How does a small protein grip a surface that is greasy in one patch and polar in the next? The target, a flavin reductase family protein from Actinomycetes, poses that problem. Its site offers an aromatic side chain, W102, beside the prolines P35, P104 and P110. Close by lie glycines with no side chain to hold, a polar rim of S32, E33, S69 and S70, and an exposed nonpolar residue, I72. A binder must cover the first region with nonpolar groups and still satisfy the polar edge.

Target sequence: MRGGLRPPESAHFRNVVGRYPTGVAIVTAATSEGPAGMAVNSFTSASLDPPLIIFCPAHSSTTWPVMQSSGIVAVNILAVEQEALGRQFAATGGDRFDGVRWSPGVNGAPLLAGASAWIEAHVVAEHPAGDHTVVIAMVDHLGADEGRDEPLIFHRGAFTGRRSATRNTIDGRAK

The binder is a 73-residue minibinder with an N-terminal loop and two helices that touch the target.

Starting binder sequence: RRVWFEFTPEERREYQDLARKLQEHRPPIRRAHSSHGHHHSRRRVRAGQAEARAELREFLRRVRERYRRRRRQ

Co-folded model of the target and the binder:
């Protein structure tokens, strides 16, 4: 085993963990300061019954504390065309909703136009986890835009918009 | 069927007010060591949520009316 396993200094940790590709999601909420949102790459499903999802905001986030008080969120799973939107919600400062088209969902949280899928949820638990919080939320409603099934990907610290080079000949069936 | 909006600053302030009402009637967050679920509390939360959602629907009706007058997507 060339190089072997090494202790997790910060750059090494980030380099190794970043080899796992993720989607890009924007978590949004209706807040006392208006619409709010933040980009995450830590979104995952956790349970089918009950239907639970997870995401992990950083303690350094100035946005999550405002969103947290509502307890009601939407998760907007970005499509490949939405790299600019992902960057906008990951940036510090400015108005993250400038030029953004959205509509409140059933629970009032902003649903972002052009997303591949939307999940409306309410927070049921939060657990400290080092410099992040593990947020567990129960899904109330969800849907997808079948016309936008190519996801925005985050891999090795970069956004990518292309499907992996793969064989597209598995029996030729869609869906 | 879904209409997507770029909200005016005034509409965003109205949404902000609705957000406060949604927060006032939010179900309690469950933590690992807490269980809060009185029968009366659940009824008040449901009633408050229904009222807040009704106000949100009326707000969206007004926003849709503005978009209809402008005829822009």
């Amino acid at each position: 085993m060339r190089g072997g396993l090494r202790p997790p200094e910060s750059a090494h940790f980030r380099n190794v963990v970043g080899r796992y590709p993720t989607g890009v999601a924007i978590v949004t909420a209706a807040t006392s300061e208006g619409p709010a949102g933040m980009a995450v790459n830590s979104f995952t499903s956790a349970s089918l019954d009950p239907p639970l999802i997870i995401f992990c905001p950083a303690h350094s986030s100035t946005t999550w504390p405002v969103m947290q008080s509502s307890g009601i969120v939407a998760v907007n799973i970005l499509a490949v065309e939405q790299e600019a939107l992902g960057r906008q919600f990951a940036a510090t400062g400015g108005d993250r909703f400038d030029g953004v088209r959205w509509s409140p969902g059933v629970n009032g949280a902003p649903l972002l136009a052009g997303a591949s899928a939307w999940i409306e949820a309410h927070v049921v638990a939060e657990h400290p986890a080092g410099d992040h919080t593990v947020v567990i939320a129960m899904v109330d409603h969800l849907g997808a835009d079948e016309g936008r099934d190519e996801p925005l990907i985050f891999h090795r610290g970069a956004f990518t918009g292309r499907r992996s080079a793969t064989r597209n000949t598995i029996d030729g069936r869609a869906k | 069927r879904r209409v997507w909006f770029e909200f005016t600053p005034e509409e965003r302030r109205e949404y902000q007010d609705l957000a406060r009402k949604l927060q006032e009637h939010r179900p309690p967050i469950r933590r690992a060591h807490s269980s809060h679920g009185h029968h009366h509390s659940r009824r008040r939360v449901r009633a408050g949520q229904a009222e807040a959602r009704a106000e949100l629907r009326e707000f969206l009706r007004r926003v849709r009316e503005r978009y209809r007058r402008r005829r822009r997507q």

In the starting model, binder residues W4, F7 and Y15 cover target W102, while Q16 and Q23 reach the serine-rich rim. The structures here are computed, and so are the verdicts on binding, which derive from scores of those predicted interfaces; nothing has been measured. In each trial, changes are made to the parent sequence, the best design so far.

## Trial 1: R26E

The change replaces binder R26, in the loop after helix 1. Its side chain hydrogen-bonds to the backbone of target S69 and S70 and packs against G71.

As far as binding the target goes, R26E is predicted to be beneficial, and E26 is carried forward. The new glutamate has no steady target contact of its own. Instead the whole pose shifts: F5 gains P104, L22 gains I72 and Q23 gains T31, while R12 loses its salt bridge with D95 and F5 its backbone pairing with W102. The benefit may come from this resettling, since E26 itself offers no explanation.

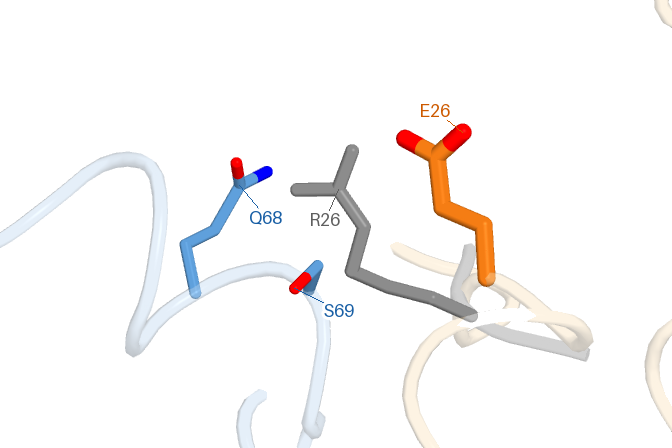
R26E, with the old binder laid onto the new pose: old side chain gray, new one orange, and target residues Q68 and S69 blue. These views use one predicted model apiece and draw its polar contacts as dashes; the text goes by what most predictions agree on, which may be fewer bonds.

## Trial 2: R2M, F5K, Q23A

Three changes come together. In the N-terminal loop, R2 hydrogen-bonds to S103 and to the backbone of P104 and packs on L111, and F5 lies on S103 and P104. In helix 1, Q23 hydrogen-bonds around S32, V66 and S69.

The trio appears to improve predicted binding to the target, and all three changes join the parent sequence. M2 now pairs backbone to backbone with W102 and packs on W102, S103 and P104. K5 has no steady contact, and A23 keeps only S69. The pose shifts again, moving W4 from W102 to G34 and P35. Methionine's nonpolar side chain probably suits the tryptophan and proline surface, though the trial cannot separate its effect from the others.

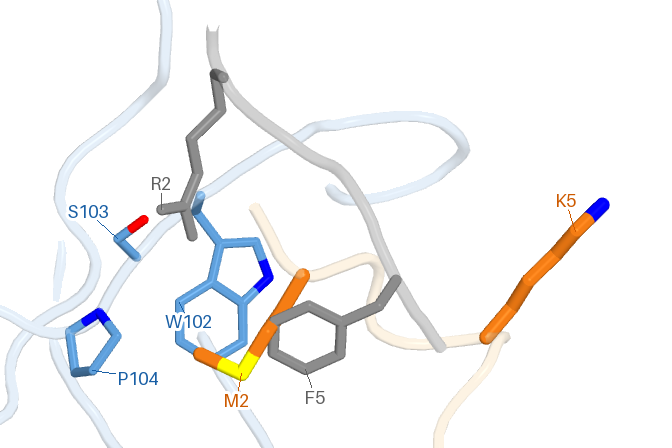
R2M and F5K, with the old binder laid onto the new pose, near target residues W102, S103 and P104.

## Trial 3: Y15D, Q16L

Both changes fall in helix 1. Y15 packs on A30, G34, P35 and W102 of the target; its neighbor Q16 lies against S32 and E33.

Y15D with Q16L in the binder, when compared with the parent sequence, produces much looser predicted binding, and neither change is kept. The model no longer places the binder with confidence, so no new contacts can be read. A small, charged aspartate is a likely poor match for the nonpolar surroundings of Y15, but Q16L may share the blame.

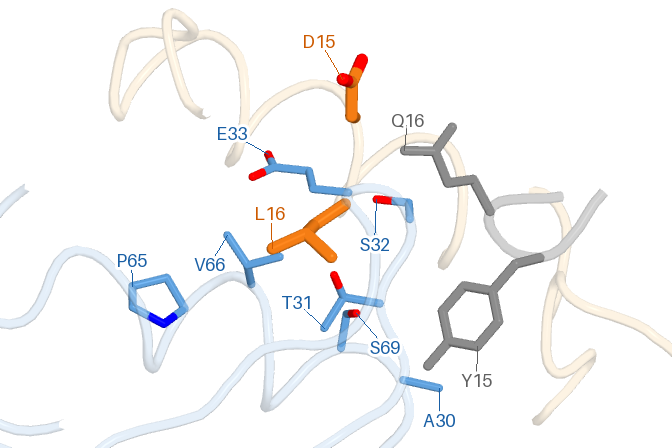
Y15D and Q16L, with the variant laid onto the earlier design's pose, near target residues A30, S32 and E33.

## Trial 4: L22F, L56G

L22, in helix 1, packs on target I72. L56, in helix 2, packs on G108.

As far as binding the target goes, the pair is predicted to be strongly detrimental, and the parent sequence stands. F22 still rests on I72, but G56 has no steady contact. Y15 gains a hydrogen bond to the backbone of G108, while M2 loses S103 and Q49 loses both S70 and I72. Glycine has no side chain with which to replace leucine's packing, a plausible part of the loss, although the changes are not tested apart.

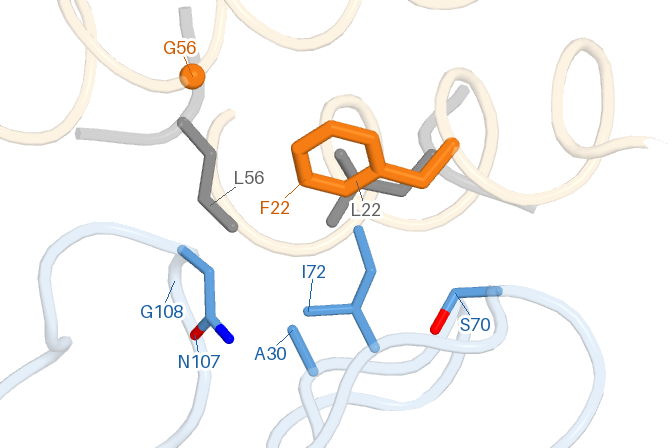
L22F and L56G, near target residues I72, N107 and G108.

## Trial 5: M2A

This single change tests the methionine introduced in trial 2, which pairs with the W102 backbone and packs on W102, S103 and P104.

M2A appears to impair predicted binding to the target severely, and M2 stays. No confident placement of the binder remains. Alanine is also nonpolar but much smaller, so the likely shortfall is in the surface it can cover.

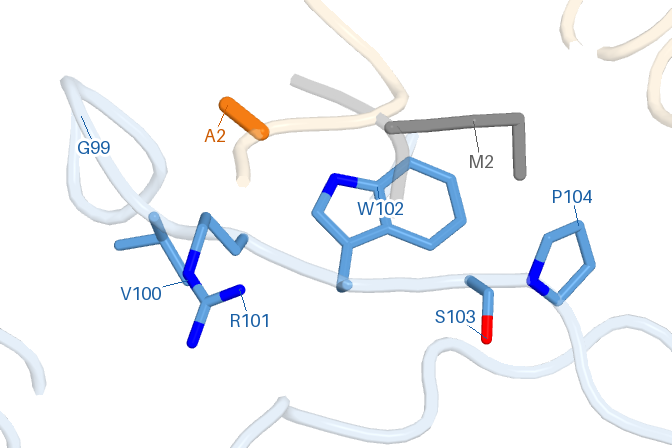
M2A, near target residues R101, W102, S103 and P104.

## Trial 6: L60I

L60 sits in helix 2 and packs on target W102 and P104. Isoleucine has the same number of atoms, arranged in a different shape.

L60I in the binder, when compared with the parent sequence, produces looser predicted binding, and L60 is retained. I60 keeps P104 and adds V106 but gives up W102. Elsewhere, W4 reaches W102, E6 forms a salt bridge with R101, and the backbone of R1 hydrogen-bonds to R101. Against those gains, M2 loses its packing on W102, S103 and P104, which may be the larger cost.

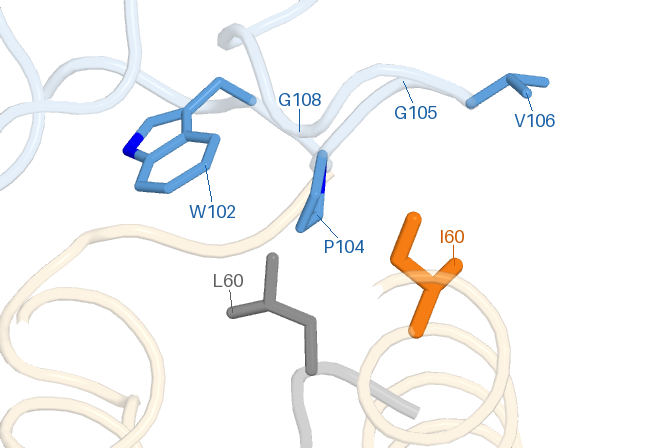
L60I, near target residues W102, P104 and V106.

## Trial 7: W4S, Y15L, Q16H

W4, in the N-terminal loop, packs on target G34 and P35. Y15 covers A30, G34, P35 and W102, and Q16 lies on S32 and E33.

As far as binding the target goes, this set is predicted to be strongly detrimental, and none of it is kept. The binder has no confident placement. Two aromatic side chains disappear at once, which probably strips cover from the proline and tryptophan surface, but the share owed to each change is unknown.

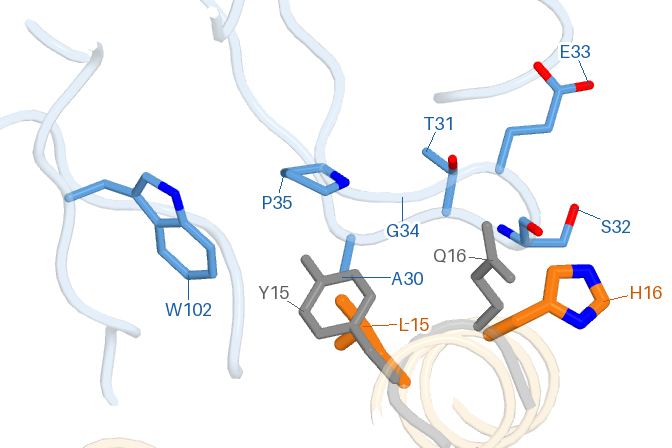
Y15L and Q16H, with the variant laid onto the earlier design's pose, near target residues S32, E33, P35 and W102.

## Trial 8: R46N

R46, in helix 2, lies at the edge of the interface and only grazes target H122.

R46N appears to have no effect on predicted binding to the target, and the parent sequence is unchanged. N46 makes no steady contact. With so little touching at this position, there is probably little to lose.

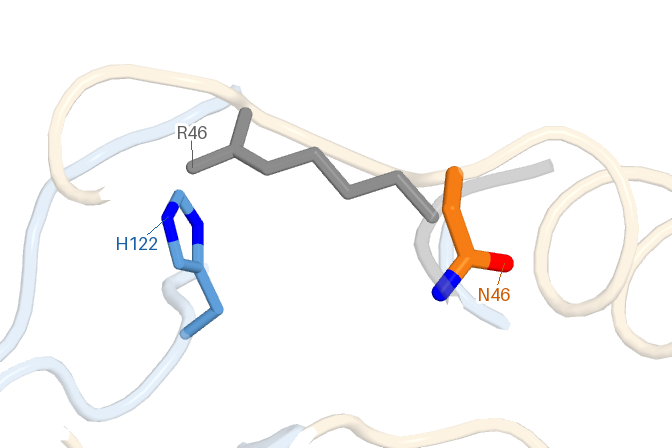
R46N, near target residue H122.

## Trial 9: M2I, Q49K

M2 again pairs with the W102 backbone and packs on W102, S103 and P104. Q49, in helix 2, hydrogen-bonds to the backbone of S70 and packs on I72.

M2I with Q49K in the binder, when compared with the parent sequence, produces much looser predicted binding; both original residues stay. I2 keeps the backbone pairing and W102 but loses S103 and P104, while K49 touches nothing steadily. The likely cause is contact lost at both ends of the site, in proportions the trial cannot settle.

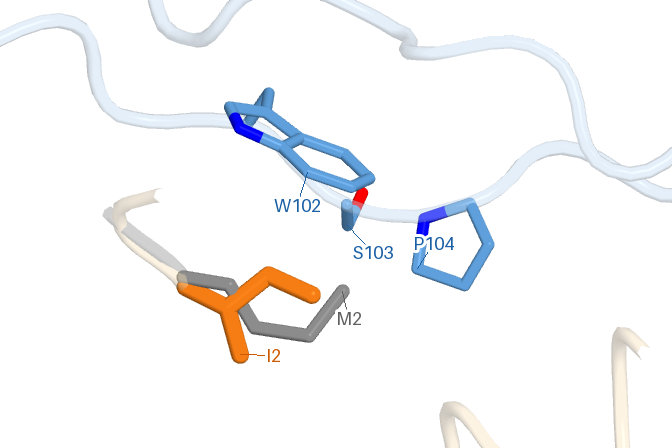
M2I, near target residues W102, S103 and P104.

## Trial 10: L60K

Position 60 is tested again, with leucine's packing on W102 and P104 now facing replacement by a long, positively charged side chain.

As far as binding the target goes, L60K is predicted to be neutral, and L60 remains in the parent sequence. K60 stays on P104 and hydrogen-bonds to its backbone, but leaves W102. Y15 gains P104 and a hydrogen bond to the backbone of G108; E26 gains I72. M2 loses W102 and S103, and A23 loses S69. The new polar contacts may offset the lost nonpolar ones.

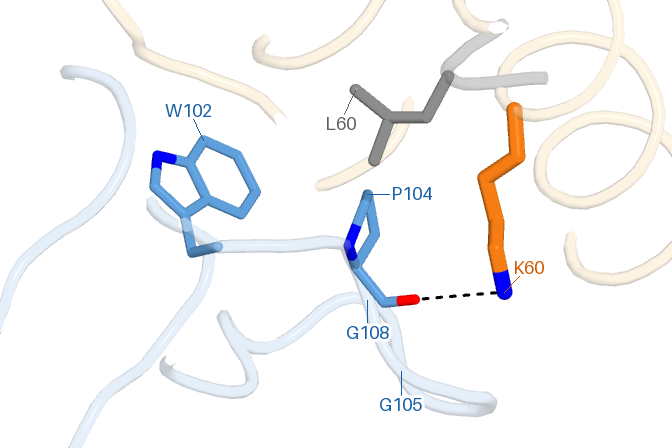
L60K, near target residues W102, P104 and G108.

## Trial 11: L56P, L60M

Both leucines belong to helix 2: L56 packs on target G108, and L60 on W102 and P104.

The pair appears to impair predicted binding to the target severely, and neither change is carried forward. No confident placement survives. Proline commonly disrupts helices, so L56P is a reasonable suspect, but L60M is not tested alone.

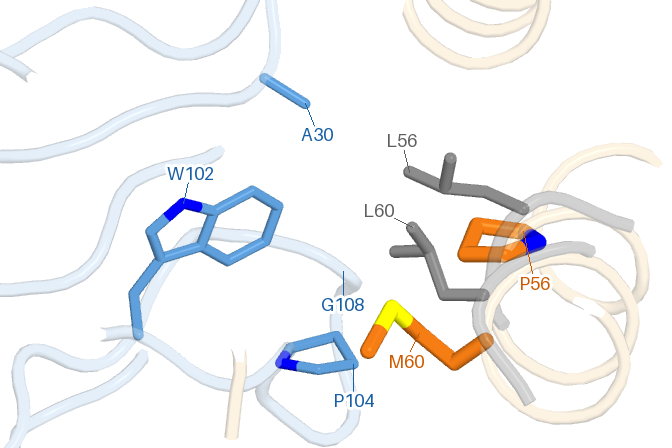
L56P and L60M, with the variant laid onto the earlier design's pose, near target residues W102, P104 and G108.

## Trial 12: Q49Y

Here Q49 changes alone. Its side chain hydrogen-bonds to the backbone of S70 and packs on I72.

Q49Y in the binder, when compared with the parent sequence, produces looser predicted binding, and Q49 stays. Y49 still packs on I72, but the hydrogen bond to S70 is gone. Losing that polar contact is the likeliest reason.

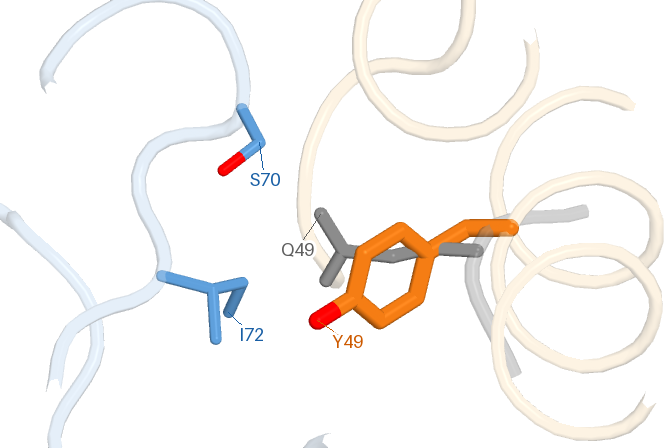
Q49Y, near target residues S70 and I72.

## Trial 13: W4M, Y15V, E26T

W4 packs on G34 and P35, and Y15 on A30, G34, P35 and W102. E26, in the loop after helix 1, now lies against S70 and G71.

As far as binding the target goes, the three changes together are predicted to be strongly detrimental, and all are set aside. The binder again lacks a confident placement. Methionine and valine are nonpolar but not aromatic, so the loss of ring surface may matter; the effect of E26T is hidden.

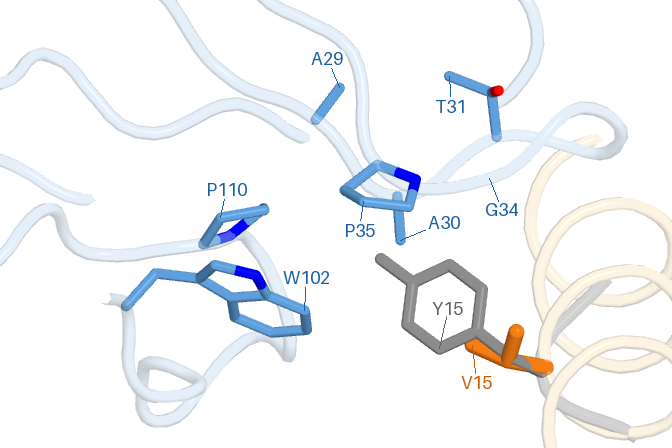
Y15V, with the variant laid onto the earlier design's pose, near target residues A30, G34, P35 and W102.

## Trial 14: R1N, L22I

R1, at the start of the chain, packs on target R101 and A113 and hydrogen-bonds to S103. L22 packs on I72 from helix 1.

The pair appears to improve predicted binding to the target, and N1 and I22 enter the parent sequence. N1 keeps only R101, I22 merely grazes S70, and Q49 loses I72. Contacts therefore fall while the prediction improves. Removing a positive charge beside R101 could ease repulsion, but L22I may contribute too.

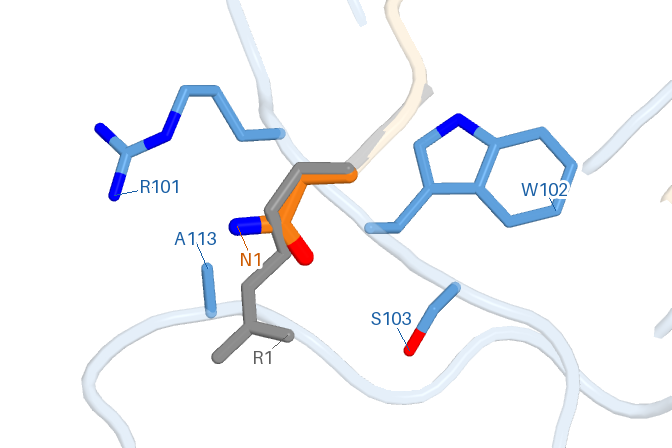
R1N, near target residues R101, S103 and A113.

## Trial 15: Q16L, Q49F, R53K

Q16 packs on S32 and E33 and hydrogen-bonds to the backbone of E33. Q49 hydrogen-bonds to the backbone of S70, and R53, in helix 2, packs on N107.

The set in the binder, when compared with the parent sequence, produces much looser predicted binding, and the original residues remain. L16 touches G34 instead, F49 barely reaches I72, and K53 moves to V106. The pose shifts, costing M2 its packing on W102 and P104. Two glutamines give way to nonpolar residues at a polar rim, a probable but unseparated cause.

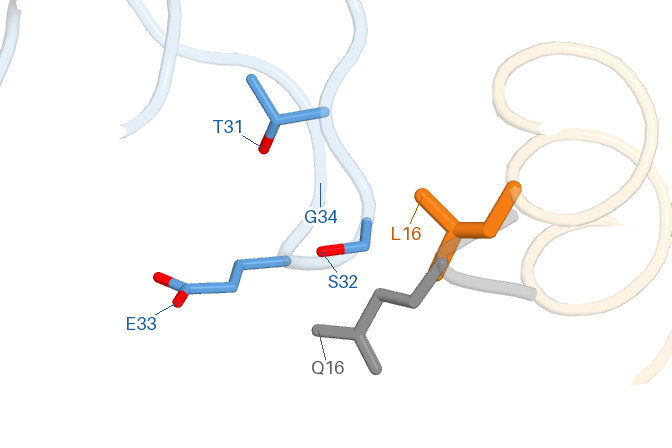
Q16L, near target residues S32, E33 and G34.

## Trial 16: F7W

F7, in the N-terminal loop, packs on target W102. The change swaps one aromatic side chain for a larger one.

As far as binding the target goes, F7W is predicted to be strongly detrimental, and F7 stays. W7 covers both W102 and P104, and N1 and W4 gain contacts, yet the pose shifts: M2 loses W102, Q49 its hydrogen bond to S70, and R53 its packing on N107. The extra bulk probably displaces neighbors that were better placed.

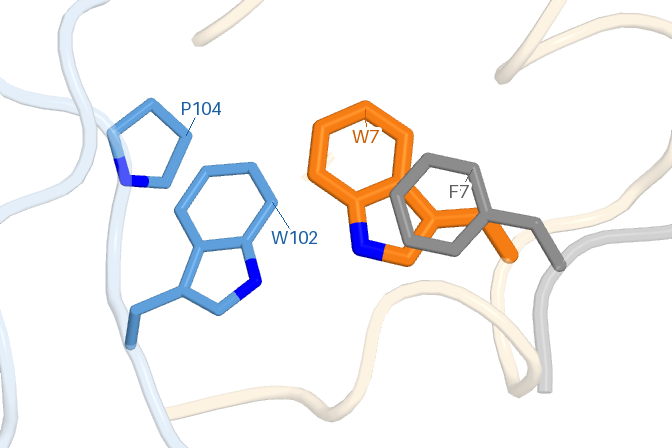
F7W, near target residues W102 and P104.

## Trial 17: E26R, I29T

E26 currently has no steady target contact, and the change restores the arginine of the starting sequence. I29, in the same loop, packs on V124.

The pair appears to improve predicted binding to the target, and both changes are carried forward. R26 hydrogen-bonds to the backbone of Q68 and packs on S70 and G71. T29 only grazes V124, while Q49 regains I72. The regained polar contact at position 26 may help, though I29T is not isolated.

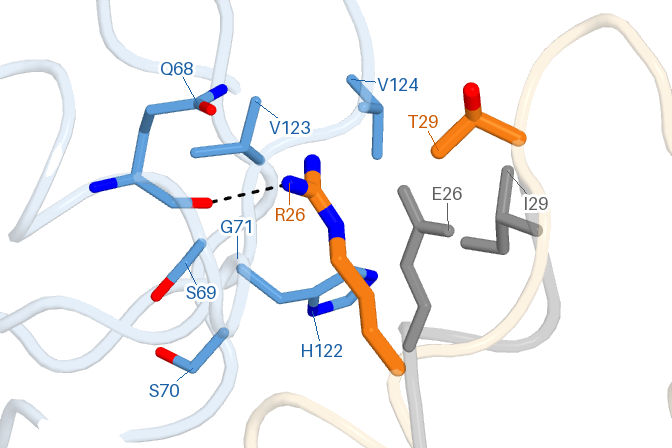
E26R and I29T, near target residues Q68, S70, G71 and V124.

## Trial 18: Q16K

Q16 is changed alone, from a side chain that packs on S32 and E33 and hydrogen-bonds to the backbone of E33.

Q16K in the binder, when compared with the parent sequence, produces equivalent predicted binding, and Q16 is kept. K16 packs on S32, E33 and G34 but loses the hydrogen bond. Its positive charge near the negative E33 may compensate, although no salt bridge appears in the model.

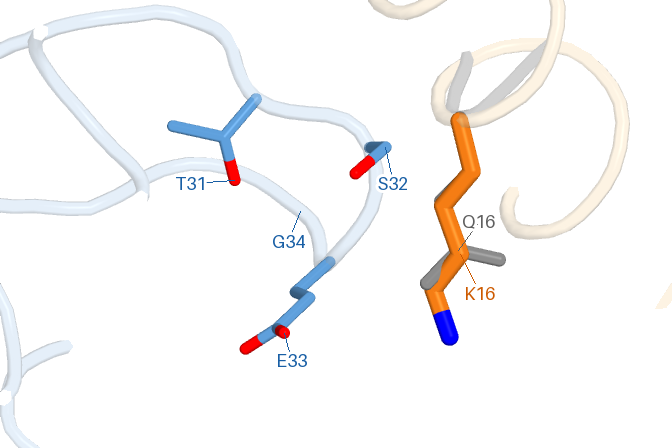
Q16K, near target residues S32, E33 and G34.

## The final design

The best design is the parent sequence left by trial 17. It differs from the start by R1N, R2M, F5K, L22I, Q23A and I29T, with R26 restored. Its predicted binding is far better than the starting design's, and its modelled interface is confident.

Final binder sequence: NMVWKEFTPEERREYQDLARKIAEHRPPTRRAHSSHGHHHSRRRVRAGQAEARAELREFLRRVRERYRRRRRQ

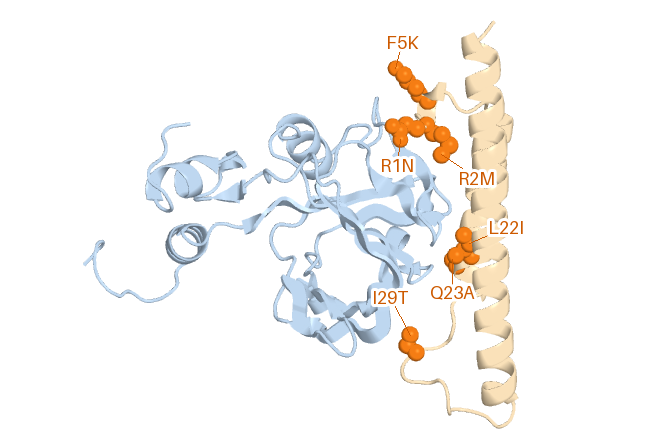
The whole final complex, with the target pale blue, the binder pale orange, and the side chains that differ from the start shown as orange spheres.

## What this target wants from a binder

The predictions favor a nonpolar center around target W102, P104 and P35. Position 2 gives the clearest lesson: methionine suits it, and alanine alone is predicted to cost a great deal. Position 7 favors phenylalanine over the bulkier tryptophan. Y15 and W4 seem to want to stay aromatic, but every replacement there came with other changes, so that advice is provisional. At position 60, leucine is favored over isoleucine, while lysine is tolerated.

The rim asks for polar reach. Q49 is best left as glutamine, since tyrosine alone weakens the prediction. Position 16 accepts glutamine or lysine; leucine and histidine appear only in poorly predicted combinations. Position 26 depends on context, as both glutamate and arginine enter with improvements. Glycine and proline at position 56 are best avoided, though neither is tested alone.

More contact is not always better: F7W adds packing and fares badly, while R1N with L22I sheds contacts and fares well. The predictions favor changes that leave the surrounding grip intact.